# Editing a minibinder against a zinc ribbon domain-containing protein

The target is a zinc ribbon domain-containing protein.

Target sequence: MIHIKETEIIPLLKEAQTEYSQKITEGDPKDVEMAERIEEALTQAMDIVYDYQSMADEHKRMVEKYETEAPVIKRGMDFYCCPACGKRTSRNHTHCHWCGKKLGW

Starting binder: QSFVELLREIAGEKSSDEQKELIRKLLKLVDPGVSDDDVDDYADKVVERLKKAGPKSEDDAIIMLIMFAADFVIENN

The predicted pose of the binder on its target:
Amino acid sequence: MIHIKETEIIPLLKEAQTEYSQKITEGDPKDVEMAERIEEALTQAMDIVYDYQSMADEHKRMVEKYETEAPVIKRGMDFYCCPACGKRTSRNHTHCHWCGKKLGW
Amino acid sequence: QSFVELLREIAGEKSSDEQKELIRKLLKLVDPGVSDDDVDDYADKVVERLKKAGPKSEDDAIIMLIMFAADFVIENN
């Protein structure tokens, strides 16, 4: 499973960004351009980490849908629906033919 | 020692051994659960990449280190 430890690097990057932002607004004018470049790099690093975490979360959600069984919802006599998408299912199917959710019969 | 202080120390004038040790500290700060062997291997890569890139200022080196730290977290998770 792909997992990013957000609490370990993201807070550090945010703290550093706060420090360089103060240099931009309150610091020596000669340092502003370089502080802006470093602040931008910190934003890019956070974006890379967030994007990776988003991909890992999506992969986990897809694995749960296709591989993890959930019981069908009975809505009437011989009328069962997918627990994930709500559409009518068939007893012949191990997976919802609409969304791919693994069905528990 | 703070993340910004480590970046500045690594970017400053250091011997290769001092630089590698500071980089190890940086990597353990951003990912405390990583094994010492993986930290050591990645620290060697960072030293080599900085040497090849030849940053023209401490600030350029800091920018590279920030990106290497993010890559390290991604590659080891």

All structures and binding effects described here are predicted by computation rather than measured in a laboratory.

## Round 1: R8Q/P32I/I74L

Is the binder predicted to bind better with R8Q/P32I/I74L?

No, worse, so the starting sequence remains the working design. Neutral Q8 in helix 1 loses arginine's salt bridge to target E19, and loop residue I32 loses proline's packing against target E8. In helix 4, L74 meets target I48 and Y52 as isoleucine does. The lost contacts may explain the decline, though no single edit can be blamed.

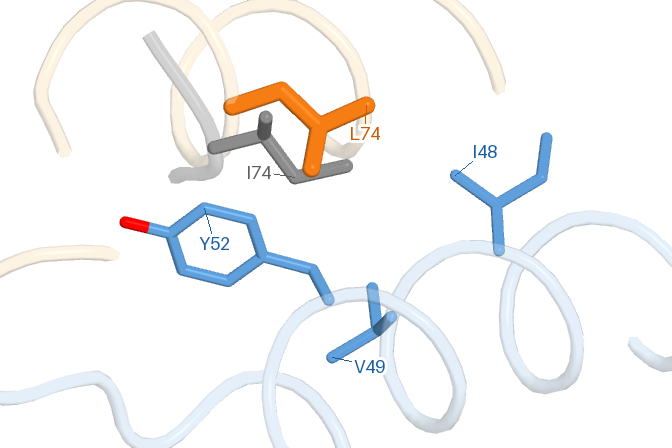
I74L beside target I48, V49 and Y52, with the old side chain gray, the new one orange and target residues blue. In every panel, a dashed line is a polar contact in that particular model; the text goes by what most predictions agree on, which may be fewer bonds.

## Round 2: F3W/R8K/M67L

Is F3W/R8K/M67L likely to strengthen binding?

No, it is predicted to weaken it greatly, and the edits are dropped. In the working design, F3 of helix 1 lies against target L12, L13 and A16, R8 pairs with target E19, and M67 of helix 4 meets target A45. The variant cannot be placed reliably, so its contacts are unknown. Tryptophan may be too bulky for phenylalanine's site.

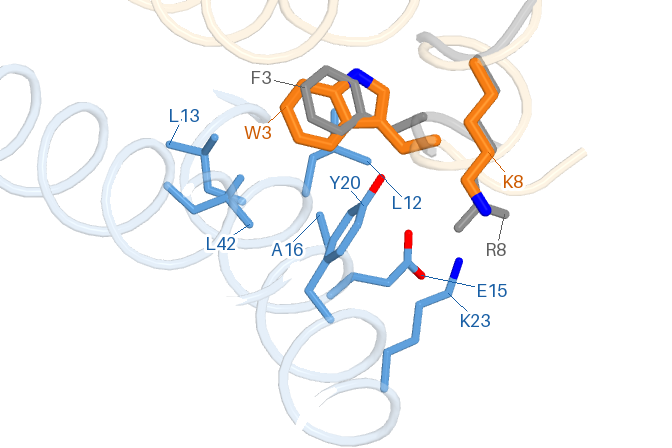
F3W/R8K with target L12, L13, A16, Y20 and K23.

## Round 3: L29K/V34A/D59E

What is the predicted consequence of L29K/V34A/D59E for target engagement?

Probably stronger engagement, and this becomes the working design. E59 in helix 4 keeps aspartate's contacts with target M34 and I38 and adds packing and a salt bridge with target R37, plausibly through its longer reach. K29 in helix 2 still meets target L12, while loop position 34 makes no lasting contact either way. The gain comes despite losing salt bridges from binder R8 and D31 to target E19 and K5, respectively.

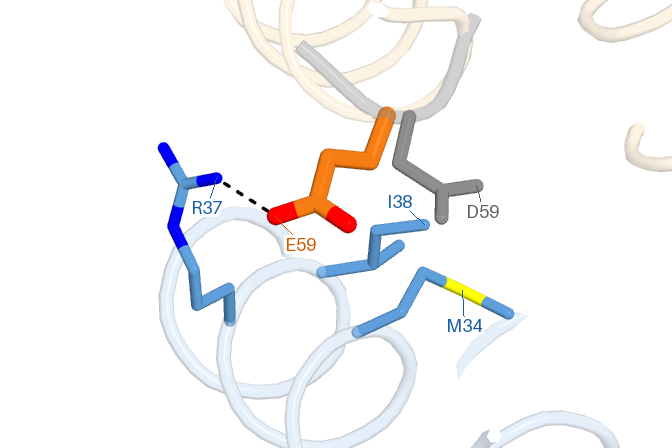
D59E with target M34, R37 and I38.

## Round 4: V30H/I63M/N77Y

Is V30H/I63M/N77Y a gain, a loss or neutral for predicted binding?

A large loss, so the working design stands. Its V30, in helix 2, packs against target I9 and L12 and forms backbone hydrogen bonds with target E8 and I9. Its I63, in helix 4, rests on target R37, I38 and A41, while terminal N77 only grazes the target. The variant's placement is uncertain, but polar histidine and flexible methionine may fit poorly where compact, branched side chains sit.

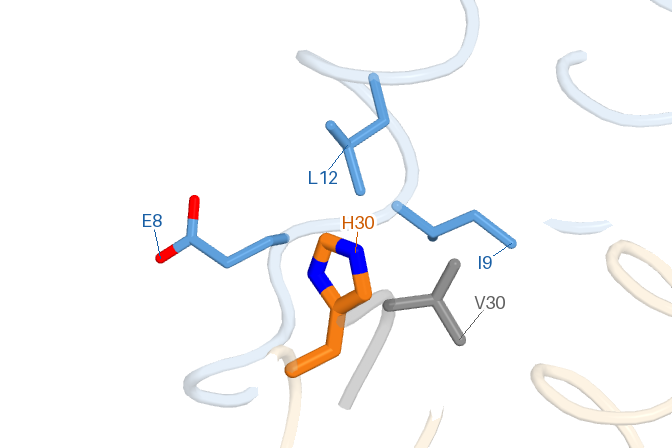
V30H, overlaid on the earlier design's pose, with target E8, I9 and L12.

## Round 5: I63T/A70Y/V73I

Does modelled binding improve with I63T/A70Y/V73I?

No, it is far worse, and these helix 4 edits are discarded. Before editing, binder A70 faces target A45, and V73 touches target T7 and I9. No dependable arrangement emerges afterward. Tyrosine could crowd the close alanine pairing, and threonine offers less hydrophobic surface to target I38 and A41.

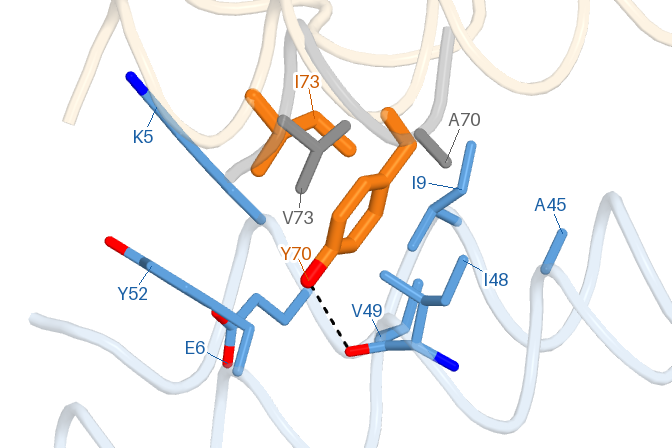
A70Y/V73I with target I9, A45, I48, V49 and Y52.

## Round 6: F3I/E59V/D60E

Is F3I/E59V/D60E likely to tighten binding?

No, much weaker binding is predicted, and nothing is kept. Binder E59 and D60 both form salt bridges with target R37 in the working design. Valine cannot do so, and I3 removes the aromatic ring lying against target L12 and L13. Either could matter, but there is no trustworthy model of the new contacts.

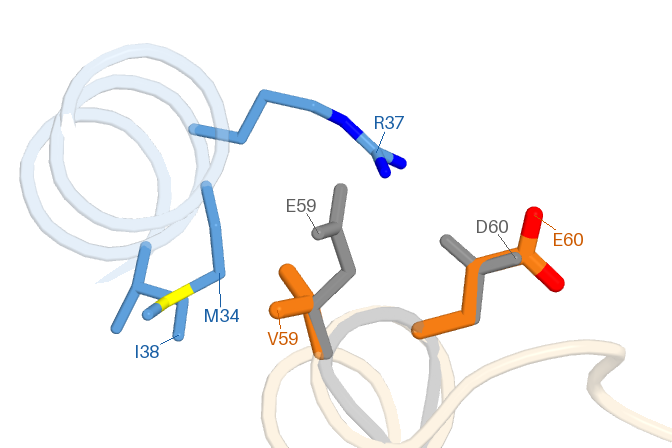
E59V/D60E, overlaid on the earlier design's pose, with target M34, R37 and I38.

## Round 7: V30L/I62E/V73G

How is V30L/I62E/V73G expected to affect target engagement?

Probably much weaker engagement, so the working design is unchanged. The variant has no reliable docking position, leaving only the old contacts as clues. I62E puts a charge where helix 4 meets hydrophobic target I38. V73G removes a side chain facing target T7 and I9 and may loosen the helix, while L30 needs more room than valine beside target I9 and L12.

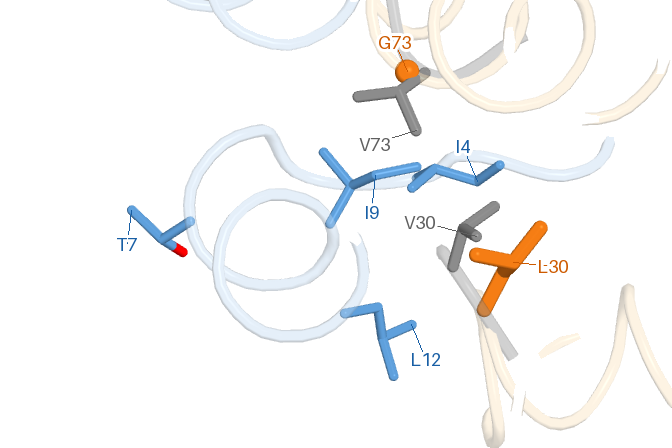
V30L/V73G with target I4, T7, I9 and L12.

## Round 8: D31F/A69L/I74V

Does D31F/A69L/I74V count as a gain, a loss or neutral for computed binding?

A gain, and all three edits carry forward. Loop residue F31 keeps aspartate's contact with target T7 and also reaches target I4, a plausible hydrophobic partner for its ring. In helix 4, L69 only brushes target I9, as alanine does, and V74 keeps target Y52 but gives up I48, which binder A70 now contacts. Packing by binder K29, E59 and M67 diminishes, so the gain may reflect a favorable trade.

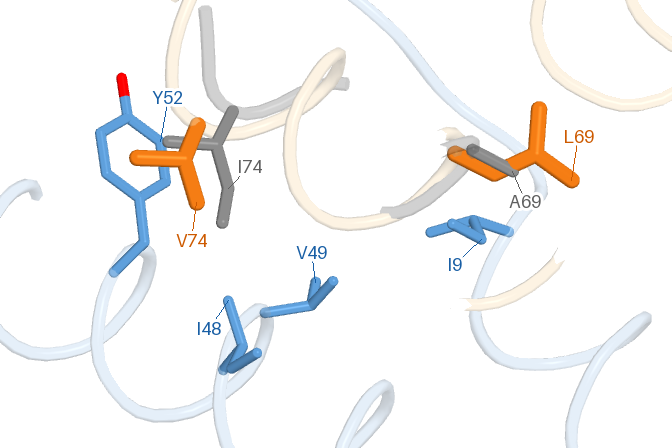
A69L/I74V with target I9, I48, V49 and Y52.

## Round 9: R8E/K52E/D71Q

Is the binder expected to bind better with R8E/K52E/D71Q?

No, about the same, and the edits are not adopted. E8 replaces a positive charge near target K23 with a salt bridge to it, and adds a hydrogen bond to target Y20. Binder positions 52 and 71, in helices 3 and 4, have no persistent target contact before or after. The contacts do not explain why better charge pairing brings no benefit.

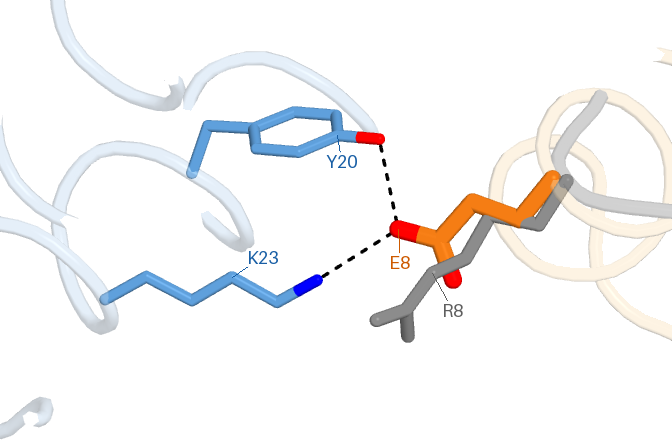
R8E with target Y20 and K23.

## Round 10: F3Q/D38E/M67F

Is stronger binding likely with F3Q/D38E/M67F?

No, predicted binding falls sharply, and the working design stays. F3Q puts a polar amide where a ring covers target L12, L13 and A16, a plausible cause. Binder D38 in helix 3 and M67 only skim the target beforehand, though larger replacements could clash. The variant's position is too uncertain to tell.

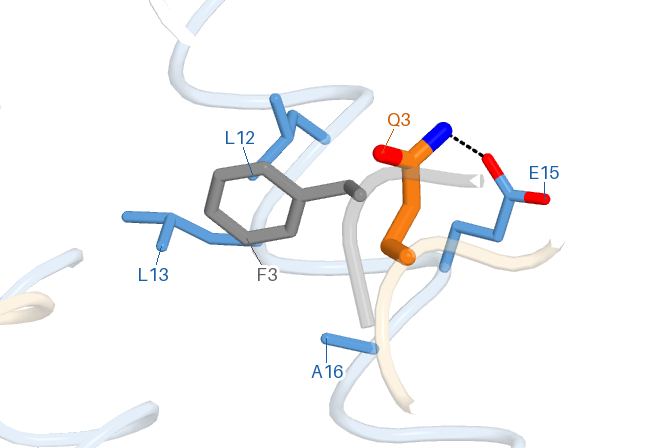
F3Q with target L12, L13, E15 and A16.

## Round 11: K29V/V30Q/Y42W

What should K29V/V30Q/Y42W do to modelled target engagement?

It probably weakens it greatly, so the edits are set aside. Q30 still touches target L12 but loses valine's packing with target I9 and its backbone hydrogen bonds to target T7 and E8. Neighboring binder F31 and P32 also lose contacts, and V29 lacks even lysine's light touch. In helix 3, Y42W trades target M1 for I2 and I4, apparently too little to offset the disruption around binder position 30.

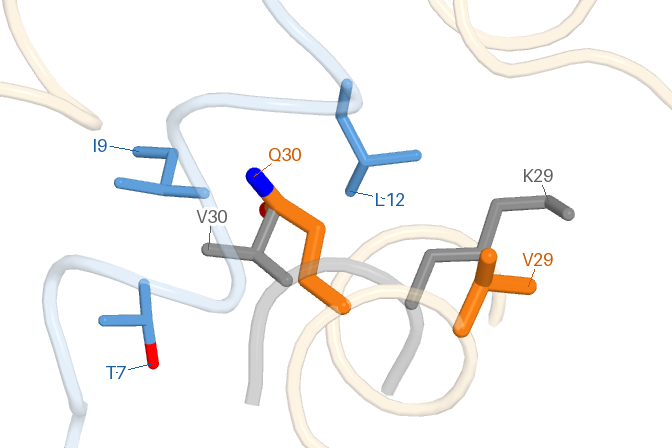
K29V/V30Q with target T7, I9 and L12.

## Round 12: D38T/I63Y/A70F

For predicted binding, is D38T/I63Y/A70F a gain, a loss or neutral?

A large loss, and the working design is retained. Its D38 is peripheral, but I63 sits against target R37, I38 and A41, and A70 against target A45 and I48. Aromatic rings at these sites might push the helices apart, although the variant yields no credible complex to confirm it.

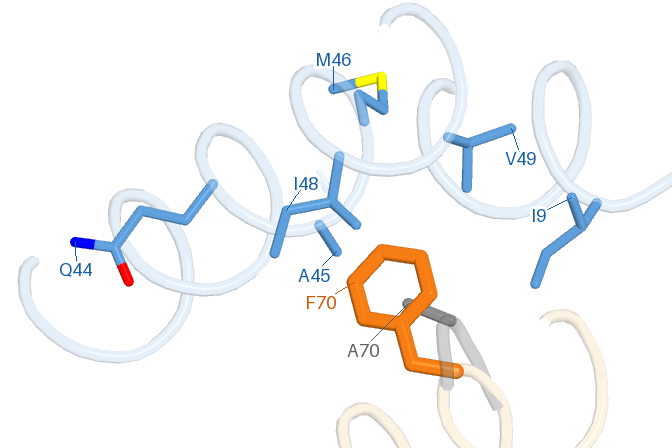
A70F with target I9, Q44, A45, I48 and V49.

## Round 13: D41E/Y42L/K45M

Does D41E/Y42L/K45M give better predicted binding?

Yes, better, and these helix 3 edits enter the working design. E41 packs against target I2, whereas aspartate has no steady partner. Binder L42 also meets target I2, replacing tyrosine's contact with target M1, while binder position 45 stays out of steady contact. Binder N76 gains a backbone hydrogen bond with target I4, suggesting that the edits together help seat the target's N-terminal segment.

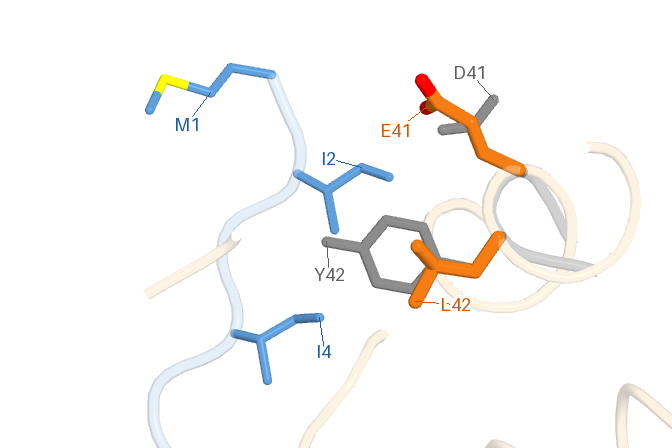
D41E/Y42L with target M1, I2 and I4.

## Round 14: Q1P/K52E/F68M

Is Q1P/K52E/F68M likely to strengthen binding?

No, it is predicted to be neutral, and the working design stays. These positions, at the binder's N-terminus and in helices 3 and 4, make no lasting target contact with either side chain, which probably explains the result.

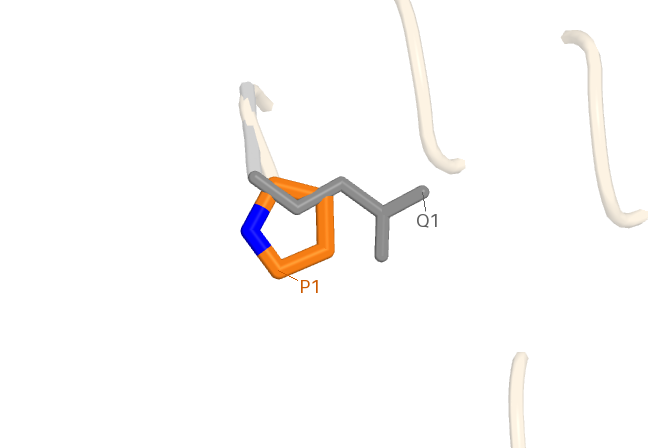
Q1P, with no target residue near enough to draw.

## Round 15: F31L/D38I/E41D

What change in target engagement is expected from F31L/D38I/E41D?

Probably weaker engagement, so the edits are dropped. L31 only grazes target I2 and T7, whereas phenylalanine packs against target I4 and T7. Binder positions 38, 41 and 42 all lose their packing with target I2, and binder N76 loses its backbone bond to target I4. Although binder V73 and N77 gain contact with that residue, the hold on the target's N-terminus appears looser.

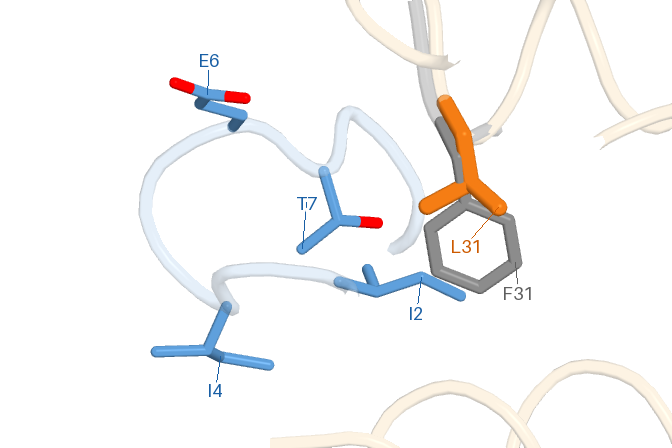
F31L with target I2, I4, E6 and T7.

## Round 16: V30Y/I66F/N77V

Is V30Y/I66F/N77V a gain, a loss or neutral in modelled binding?

A large loss, and nothing carries forward. In helix 4, F66 keeps isoleucine's contact with target L42 and adds target L13, A16 and I38. However, Y30 loses packing with target I9 and the backbone bonds to target T7 and E8, while V77 loses hydrogen bonds to target I4 and Y52. These losses may outweigh the added packing, or the larger F66 may itself strain the fit.

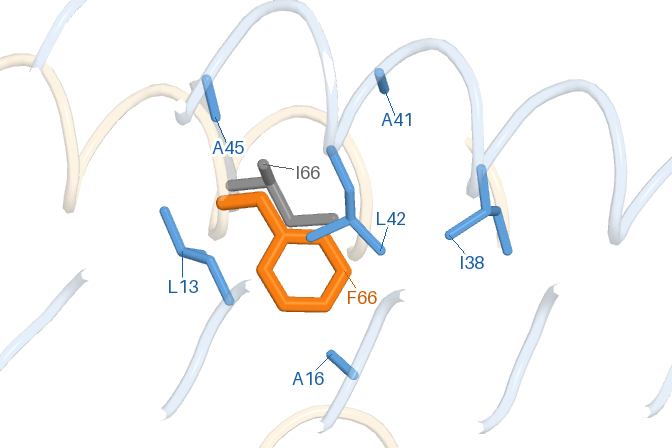
I66F with target L13, A16, I38 and L42.

## What this target wants from a binder

The best design combines L29K/D31F/V34A/D41E/Y42L/K45M/D59E/A69L/I74V, from rounds 3, 8 and 13, and is predicted to bind far better than the start.

Final binder: QSFVELLREIAGEKSSDEQKELIRKLLKKVFPGASDDDVDELADMVVERLKKAGPKSEEDAIIMLIMFLADFVVENN

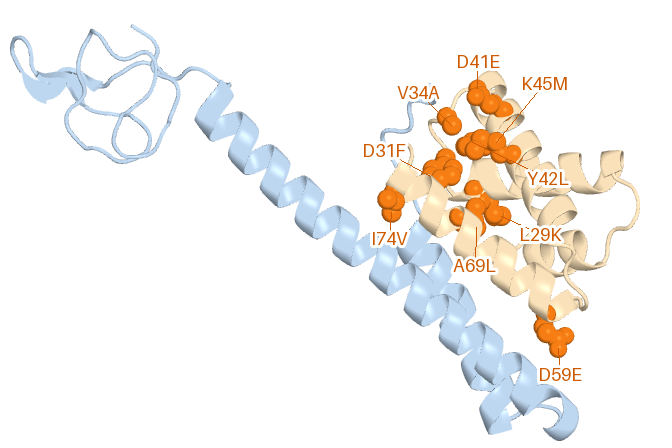
The final complex, with the target pale blue, the binder pale orange and side chains that differ from the start as orange spheres.

The predictions favor closely fitted hydrophobic side chains along the target's helices, though grouped edits make each preference an inference. Binder F3 covers target L12, L13 and A16, and compact V30 meets target I9 and L12 while bonding through its backbone. Along binder helix 4, aliphatic I62, I63, I66, V73 and V74 and small A70 carry the packing, with acidic E59 and D60 facing target R37.

They also favor holding the target's N-terminal segment, with aromatic F31 against target I4 and T7, binder D38, E41 and L42 around target I2, and hydrogen bonds from N76 and N77 to target I4. On the binder, they argue against replacing F3, V30 or I63, putting aromatic bulk at 70, charging 62, removing the side chain at 73 or losing the acid at 59.